A minibinder against an Immunity protein 35 domain-containing protein

The starting design is an 89-residue minibinder that meets its target, an Immunity protein 35 domain-containing protein from Alphaproteobacteria, with its N-terminal loop, four strands and a later loop. All structures and outcomes here are computed predictions, and none comes from an assay.

Target sequence: MNEETATAAFTAFLVRKQTALGEELGRVPIPAERLSAGWAFYYQSSAYLETGNFGDQLVGLGPAVIKDDGTVIEGGSLDRQPEKLLSREG

Starting design: GPPAVHRAVMREVDEDGTEWVYGARPPKDGDELAVEALRRLDPSRWIAYRAERPPVLTDEELTATLVDEDGNRIEVTIPREALASVLAQ

The predicted pose of the binder on its target:
């Protein structure tokens, strides 16, 4: 899966996640990370990304991994190595 | 397990200039009060620490031993006042 397609899948995940949380979310402005069989993205409250105020920060978010087969894996804050998420079934 | 999301309740900068952010989640559905600490590595990356055991909450403060993915431990203290919004829910 190329980066453009992975980014579109991540954006769809982000819309679902913000609906579930009741909080507007945005992509952390770092390059998508290419994994052995997928892509990793990071996200945060849009308010925090715009203001930097810690009171707007969400705690507990982790990487979102888009596998090359299209599966979306939501990691948590302890998942520091997104490559390891590729083995999860979503 | 599935990711748990907390609202930030306290921020501090330690003696080395390292930024820490602490989040808490109220007890619900039989779950206990949960606490997570984030240590900033760089502008975009944080190391998370979570409790292996329930935090201890007194009239004055919450205390906990938090552990990262690699087993590194920290001891944290959060004044009860910082938890007011979480405890009122």
């Amino acid at each position: 899966m190329n980066e453009e397609t992975a980014t579109a899948a991540f954006t769809a995940f982000l819309v679902r996640k913000q609906t579930a949380l009741g909080e507007e979310l945005g992509r952390v402005p770092i390059p998508a990370e290419r994994l052995s069989a997928g892509w990793a993205f990071y996200y945060q409250s849009s308010a925090y990304l715009e203001t930097g105020n810690f009171g707007d920060q969400l705690v507990g978010l982790g990487p979102a991994v888009i596998k090359d087969d299209g599966t979306v894996i939501e990691g948590g804050s302890l998942d520091r190595q997104p490559e390891k998420l590729l083995s999860r079934e979503g | 397990g599935p990711p748990a999301v907390h609202r930030a309740v306290m921020r501090e900068v330690d003696e080395d200039g390292t930024e820490w952010v602490y989040g808490a989640r109220p007890p619900k559905d039989g779950d206990e009060l949960a606490v997570e600490a984030l240590r900033r590595l760089d502008p975009s990356r944080w190391i998370a620490y979570r409790a292996e055991r329930p935090p201890v909450l007194t009239d004055e403060e919450l205390t906990a031993t938090l552990v990262d993915e690699d087993g590194n431990r920290i001891e944290v203290t959060i004044p009860r006042e910082a938890l007011a919004s979480v405890l009122a829910q």

The binder's H6 and A8 make backbone hydrogen bonds with target V59 and Q57, respectively. Nearby, P3 rests on target E74 and G76, V5 sits among target L21, L58 and L61, R7 forms a salt bridge with target E23, and R11 leans on target F54. Further along, the binder's E36 and L38 cover target V59, A48 and R50 meet target S77 and L78, and I47, E69 and D70 gather around target R80. Every edit below is made to the binder, on top of the running best.

The first step is P3T+A8R+G23L, and computationally it compares very unfavorably with the starting design. The binder has no reliable placement. A8R puts a long, charged side chain where a methyl group fits against target F54, G23L adds bulk near target V59, and P3T removes a rigid ring. Crowding is plausible, though the edits cannot be separated.

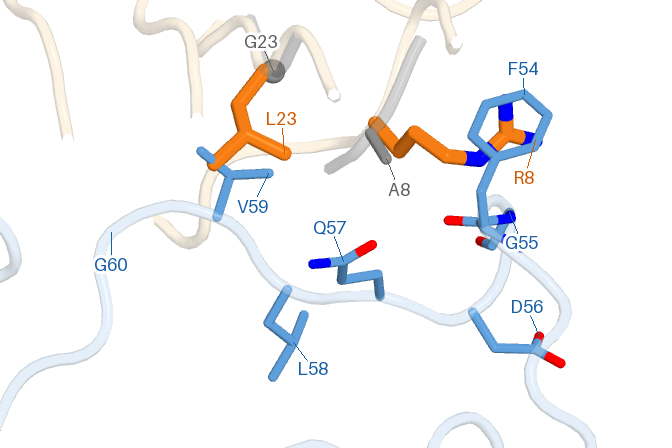
A8R and G23L laid onto the earlier design's pose near target F54, Q57 and V59, with old side chains gray, new ones orange and target residues blue. Here and below, any dashes link polar atoms that lie close in one sampled model; a bond that most other predictions lack is treated as absent in the text.

Swap in A4N+A8G+R11L and the binder ends up a much weaker one in the prediction, again without a settled position. A4 only grazes the target, but A8 and R11 both lie against target F54. Glycine removes the methyl group and may loosen the backbone that pairs with target Q57, while leucine lacks arginine's reach.

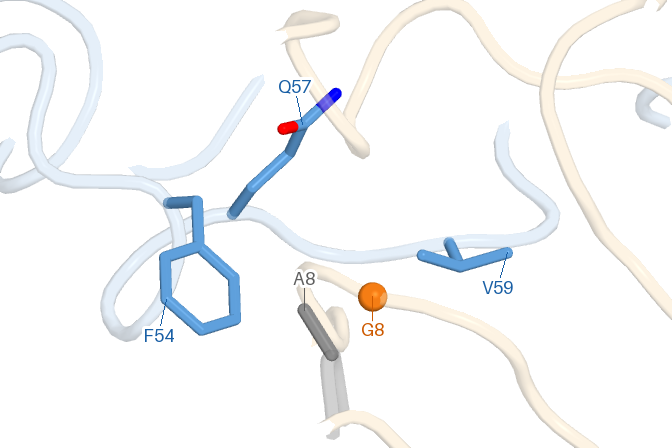
A8G overlaid on the earlier pose, with target F54, Q57 and V59.

Against the running best, the H6L+E69N variant wins on predicted affinity, and both edits are carried forward. L6 gives up histidine's extra hydrogen bond to target V59 but keeps the backbone pairing and the packing, and an aliphatic side chain is a natural partner for valine. N69 trades contact with target R80 for packing against target L78 and a hydrogen bond to its backbone. Either edit could supply the gain.

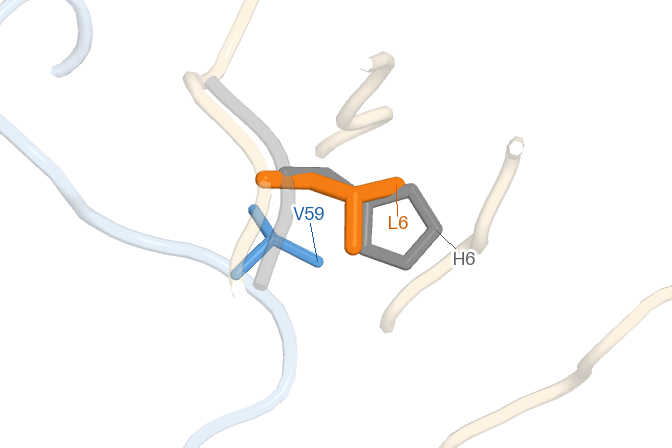
H6L beside target V59.

After P3L+E36I+N69E, modelled binding is far worse than that of the running best, and no clear arrangement emerges. Isoleucine cannot make the hydrogen bond from E36 to target S77, and leucine replaces the compact proline lying on target E74 and G76. N69E merely restores a residue the starting interface accommodates, so the other two look more suspect.

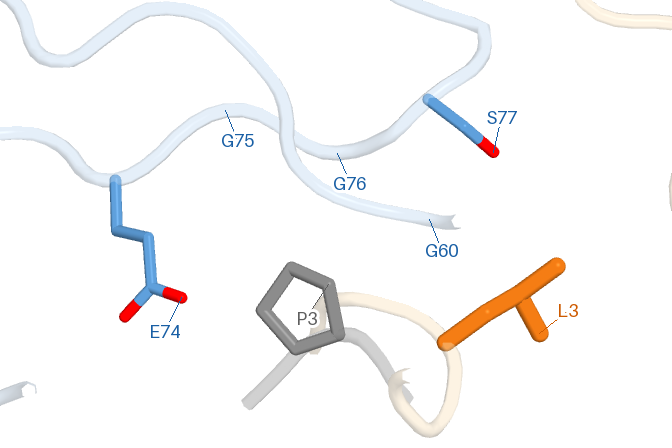
P3L beside target E74, G75 and G76.

With V9E+R50L, predicted binding goes down sharply and the docking becomes uncertain. In the running best, R50 both hydrogen-bonds to target S77 and lies against target L78, and leucine could at most keep the packing. V9E adds a charge at the fringe of target F54, which may also cost something.

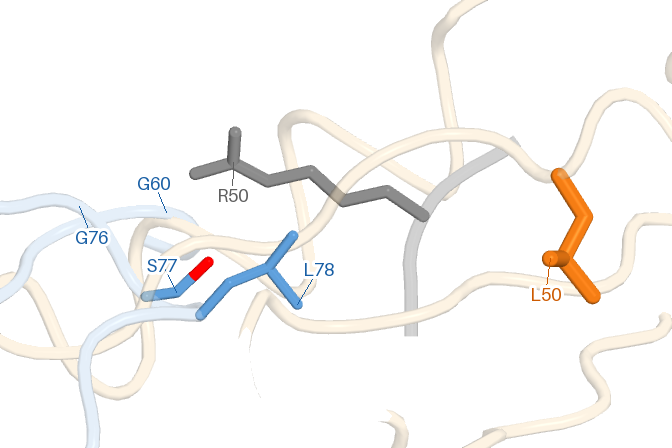
R50L superimposed on the earlier pose, with target G76, S77 and L78.

The binder carrying P3K+E36Y computes as far poorer than the running best, with no dependable fit. Lysine swaps the ring on target E74 and G76 for a flexible chain. Tyrosine can form hydrogen bonds, but may be too large to take glutamate's place between target V59 and S77.

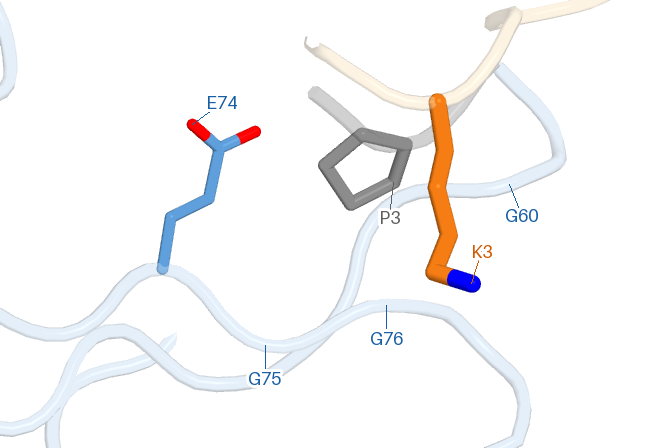
P3K with target G60, E74, G75 and G76.

Put in A4W+R7M and the result is expected to be a much weaker binder, one that cannot be placed with confidence. Methionine keeps much of arginine's length but cannot form the salt bridge to target E23. Tryptophan, meanwhile, needs room where alanine only brushes target V59 and G60.

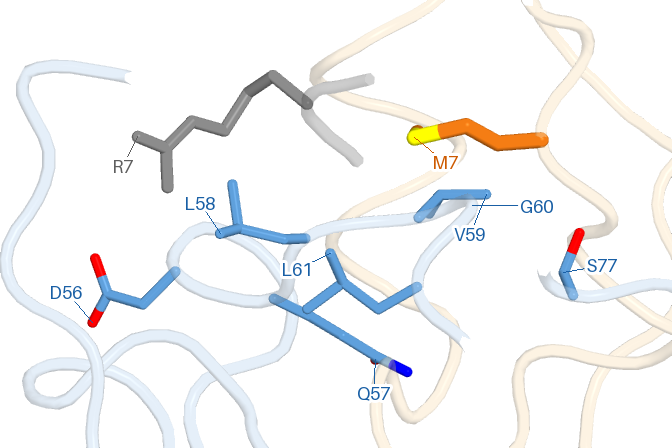
R7M laid onto the earlier pose, near target Q57, L58 and V59.

The P3K+R11V+N69E variant loses heavily to the running best on predicted affinity. Here the contacts can still be read: V11 stays on target F54, and E69 forms a salt bridge with target R80. K3 lies against target G75 and G76 but brings its positive charge close to target R88, so repulsion is a likely part of the loss.

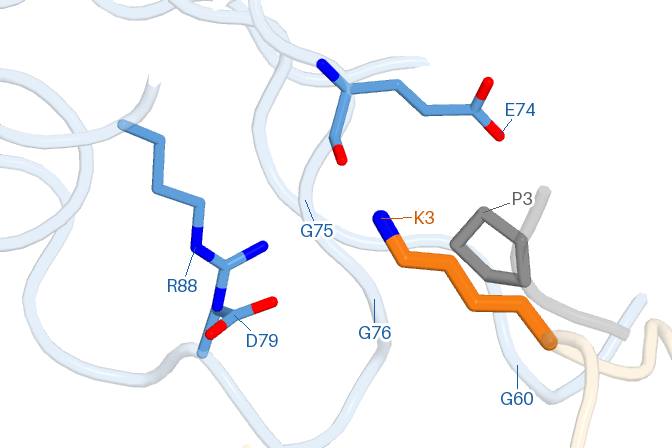
P3K with target E74, G75, G76 and R88.

Computed binding after V5F+V21Y is far below that of the running best, and the pose is unresolved. V5 fits among target L21, L58 and L61, while V21 sits at the edge of target Q57 and V59. Both become aromatic rings, and I suspect at least one is too big for its space.

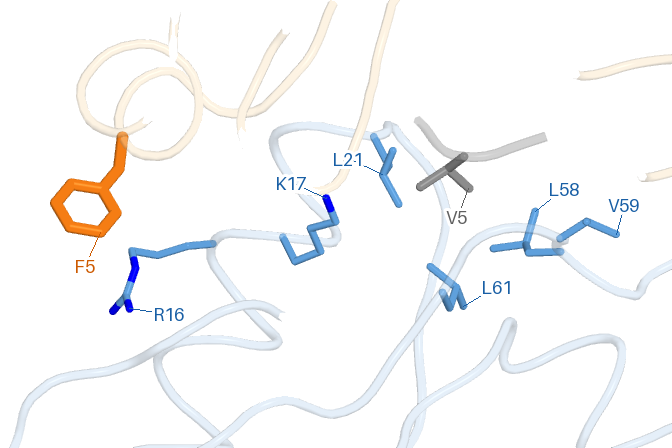
V5F overlaid on the earlier pose, among target L21, L58 and L61.

What happens to predicted binding with L6W+Y22F is that it goes down. W6 keeps both the backbone pairing and the packing with target V59, but F22 loses tyrosine's light touch on that residue, and the binder's P3 comes away from target G76. The larger ring may shift the N-terminal loop, though the missing hydroxyl could also matter.

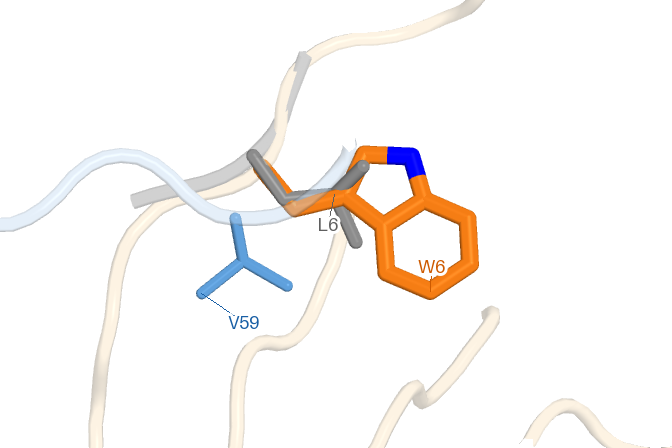
L6W against target V59.

Computationally, the binder carrying R11M+A48I fares much worse than the running best and finds no convincing position. A48 sits directly against target S77, where a branched side chain may not fit. Methionine also removes the guanidinium of R11, a group generally well suited to an aromatic neighbor such as target F54.

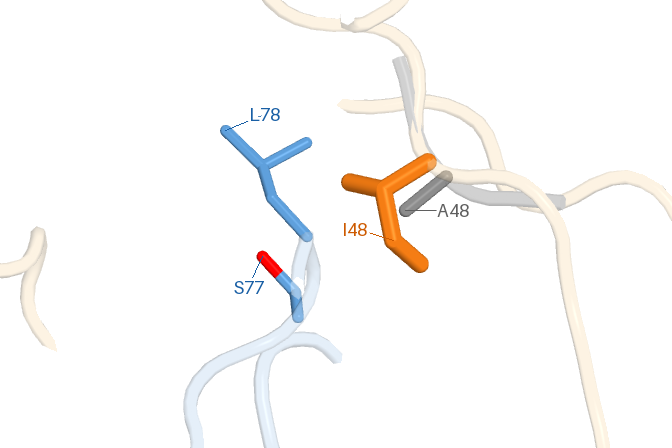
A48I beside target S77 and L78.

Swap in A8P+R50L and the modelled binder ends up far weaker, its placement in doubt. Proline has no amide hydrogen and fits poorly in strands, which could disrupt the backbone pairing between A8 and target Q57. R50L again removes the group that hydrogen-bonds to target S77.

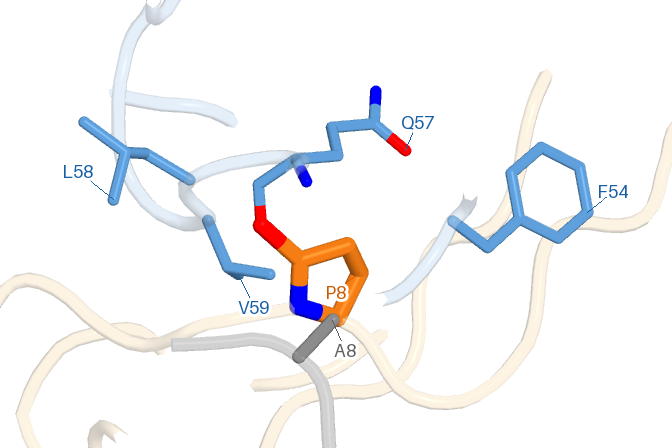
A8P with target F54, Q57, L58 and V59.

Against the running best, A8I+V21L loses by a wide margin on computed affinity, leaving no trustworthy complex to inspect. Both edits stay hydrophobic, but both add volume near target Q57. Arginine, glycine, proline and isoleucine at binder position 8 have now all accompanied large losses, suggesting a site sized for alanine, although none is tested alone.

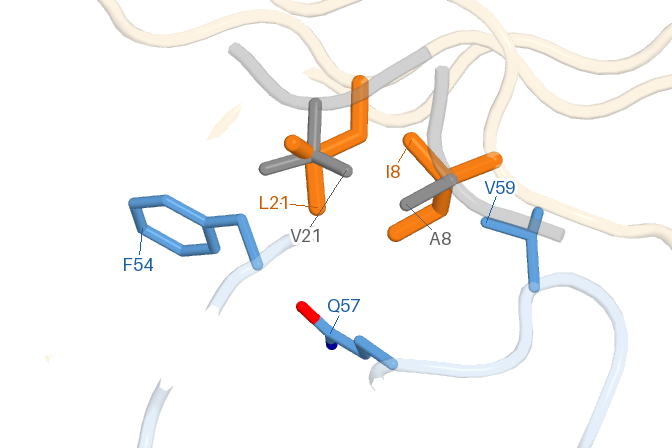
A8I and V21L near target F54, Q57 and V59.

After V9M+L38M, predicted binding is much worse than that of the running best. Yet M9 grazes target F54 just as valine does, and M38 keeps the contact with target V59 while also reaching target Q57. The contacts do not explain this loss.

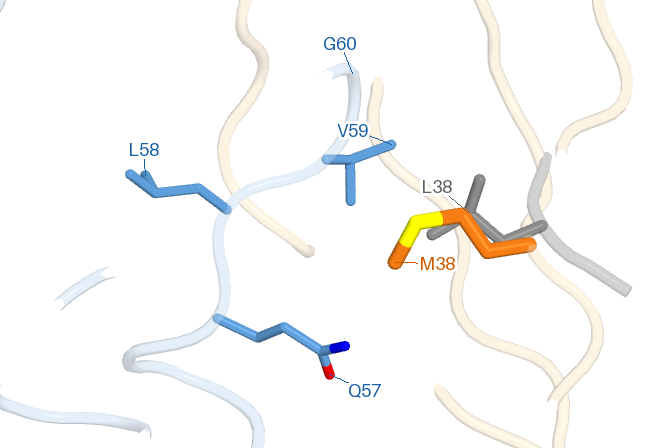
L38M beside target Q57 and V59.

With R7M+I47D+R50L, modelled binding falls steeply and the binder has no well-defined seat. The edits remove the groups behind the salt bridge to target E23 and the hydrogen bond from R50 to target S77. Aspartate could in principle pair with target R80, where I47 packs, but any such benefit does not rescue the combination.

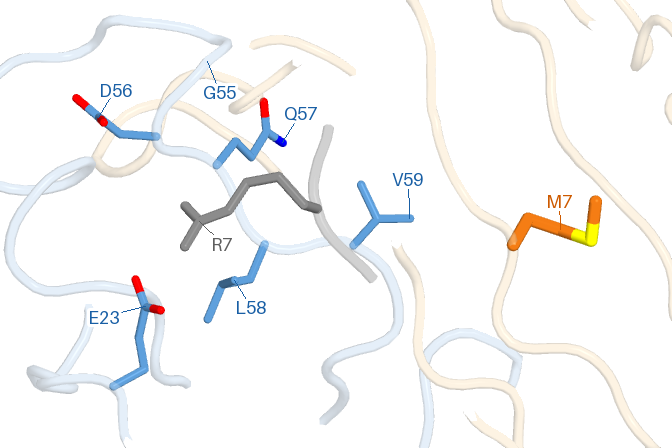
R7M superimposed on the earlier pose, with target E23, Q57 and L58.

In the computation, the binder carrying M10K+P27L compares favorably with the running best and replaces it. K10 only skims target F54, as methionine does, and binder position 27 makes no lasting contact before or after. The interface offers no explanation, and an effect on the binder's own fold or surface is only a guess.

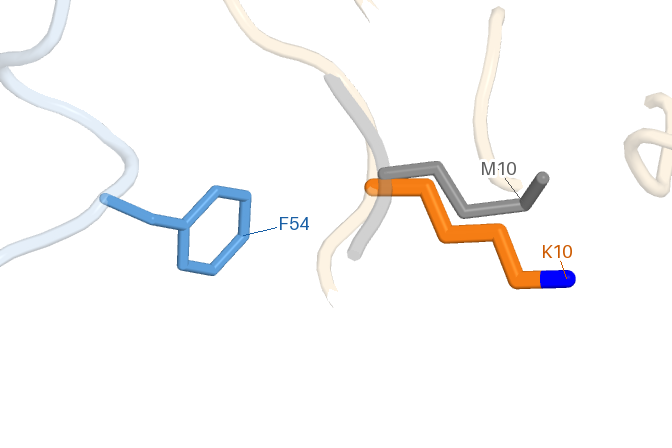
M10K near target F54.

Put in R40M+I47D and the binder is predicted to bind much like the running best, so neither edit is kept. D47 turns packing against target R80 into a salt bridge, while M40 loses a faint contact with target Y48. The binder's S44 and W46 also come to rest on target Y42, with W46 reaching target G62. These new contacts bring no clear net gain.

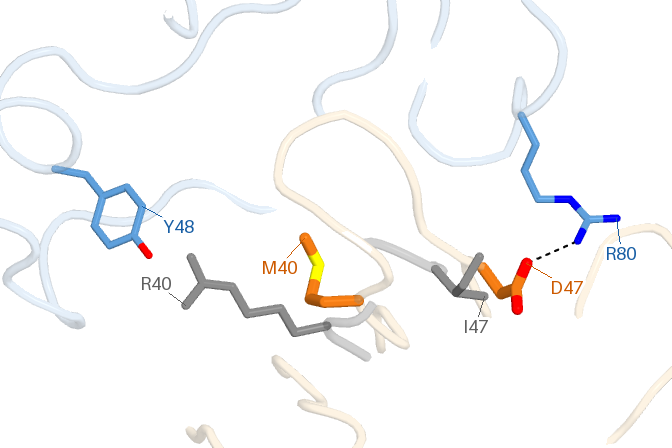
I47D and R40M with target R80 and Y48.

The R25E+D42G+N69E variant beats the running best on predicted affinity, and all three edits are kept. E69 gives up asparagine's hydrogen bond to the backbone of target L78, but lies against both target L78 and R80 and forms a salt bridge with the latter. That is an appealing explanation, since binder positions 25 and 42 have no steady contact. Still, the opposite change at 69 was part of an earlier gain, so indirect effects of the other two edits may count.

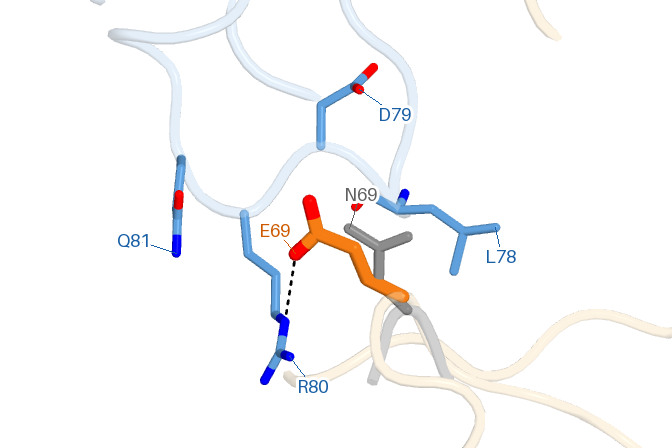
N69E with target L78, D79, R80 and Q81.

Computed binding after K10R+R50E is far worse than that of the running best, with no credible pose. K10R is a conservative change at the margin of target F54. R50E is the likelier cause, as it shortens the side chain serving target S77 and L78 and reverses its charge.

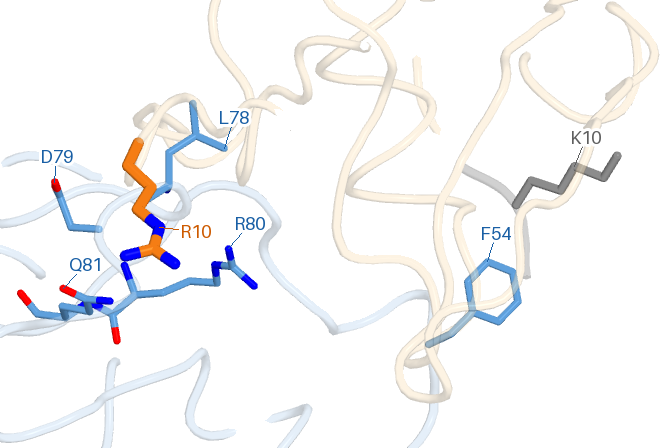
K10R laid onto the earlier pose, with target F54, L78 and R80.

The best design overall is the one reached with R25E+D42G+N69E, and it is predicted to bind far better than the start, with a confidently modelled interface. Because position 69 has returned to glutamate, its net changes are H6L+M10K+R25E+P27L+D42G.

Final design: GPPAVLRAVKREVDEDGTEWVYGAEPLKDGDELAVEALRRLGPSRWIAYRAERPPVLTDEELTATLVDEDGNRIEVTIPREALASVLAQ

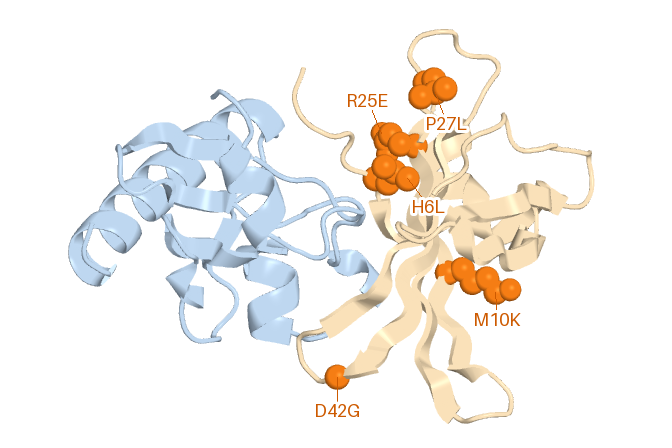
The whole final complex, with the target pale blue, the binder pale orange and the side chains that differ from the start as orange spheres.

The predictions favor a binder that keeps its backbone paired with target Q57 and V59 and surrounds that pairing with modest nonpolar side chains. That means proline at binder position 3, valine at 5 among the target's leucines, leucine at 6 and 38 on target V59, and alanine at 8 and 48, where space appears tight. Around this core they favor R7 for target E23, R11 for target F54, E36 and R50 as hydrogen-bond partners for target S77, and the acidic E69 and D70 facing target R80, though asparagine is also accommodated at 69.

They disfavor combinations that put large aromatics in the binder's N-terminal loop, place a positive charge near target R88, replace A8, or remove the polar groups of R7, E36 or R50. Since every step combines edits, these assignments remain inferences. Most of the retained changes lie at or beyond the edge of the interface, so the predictions favor preserving the close-fitting center and exploring around it.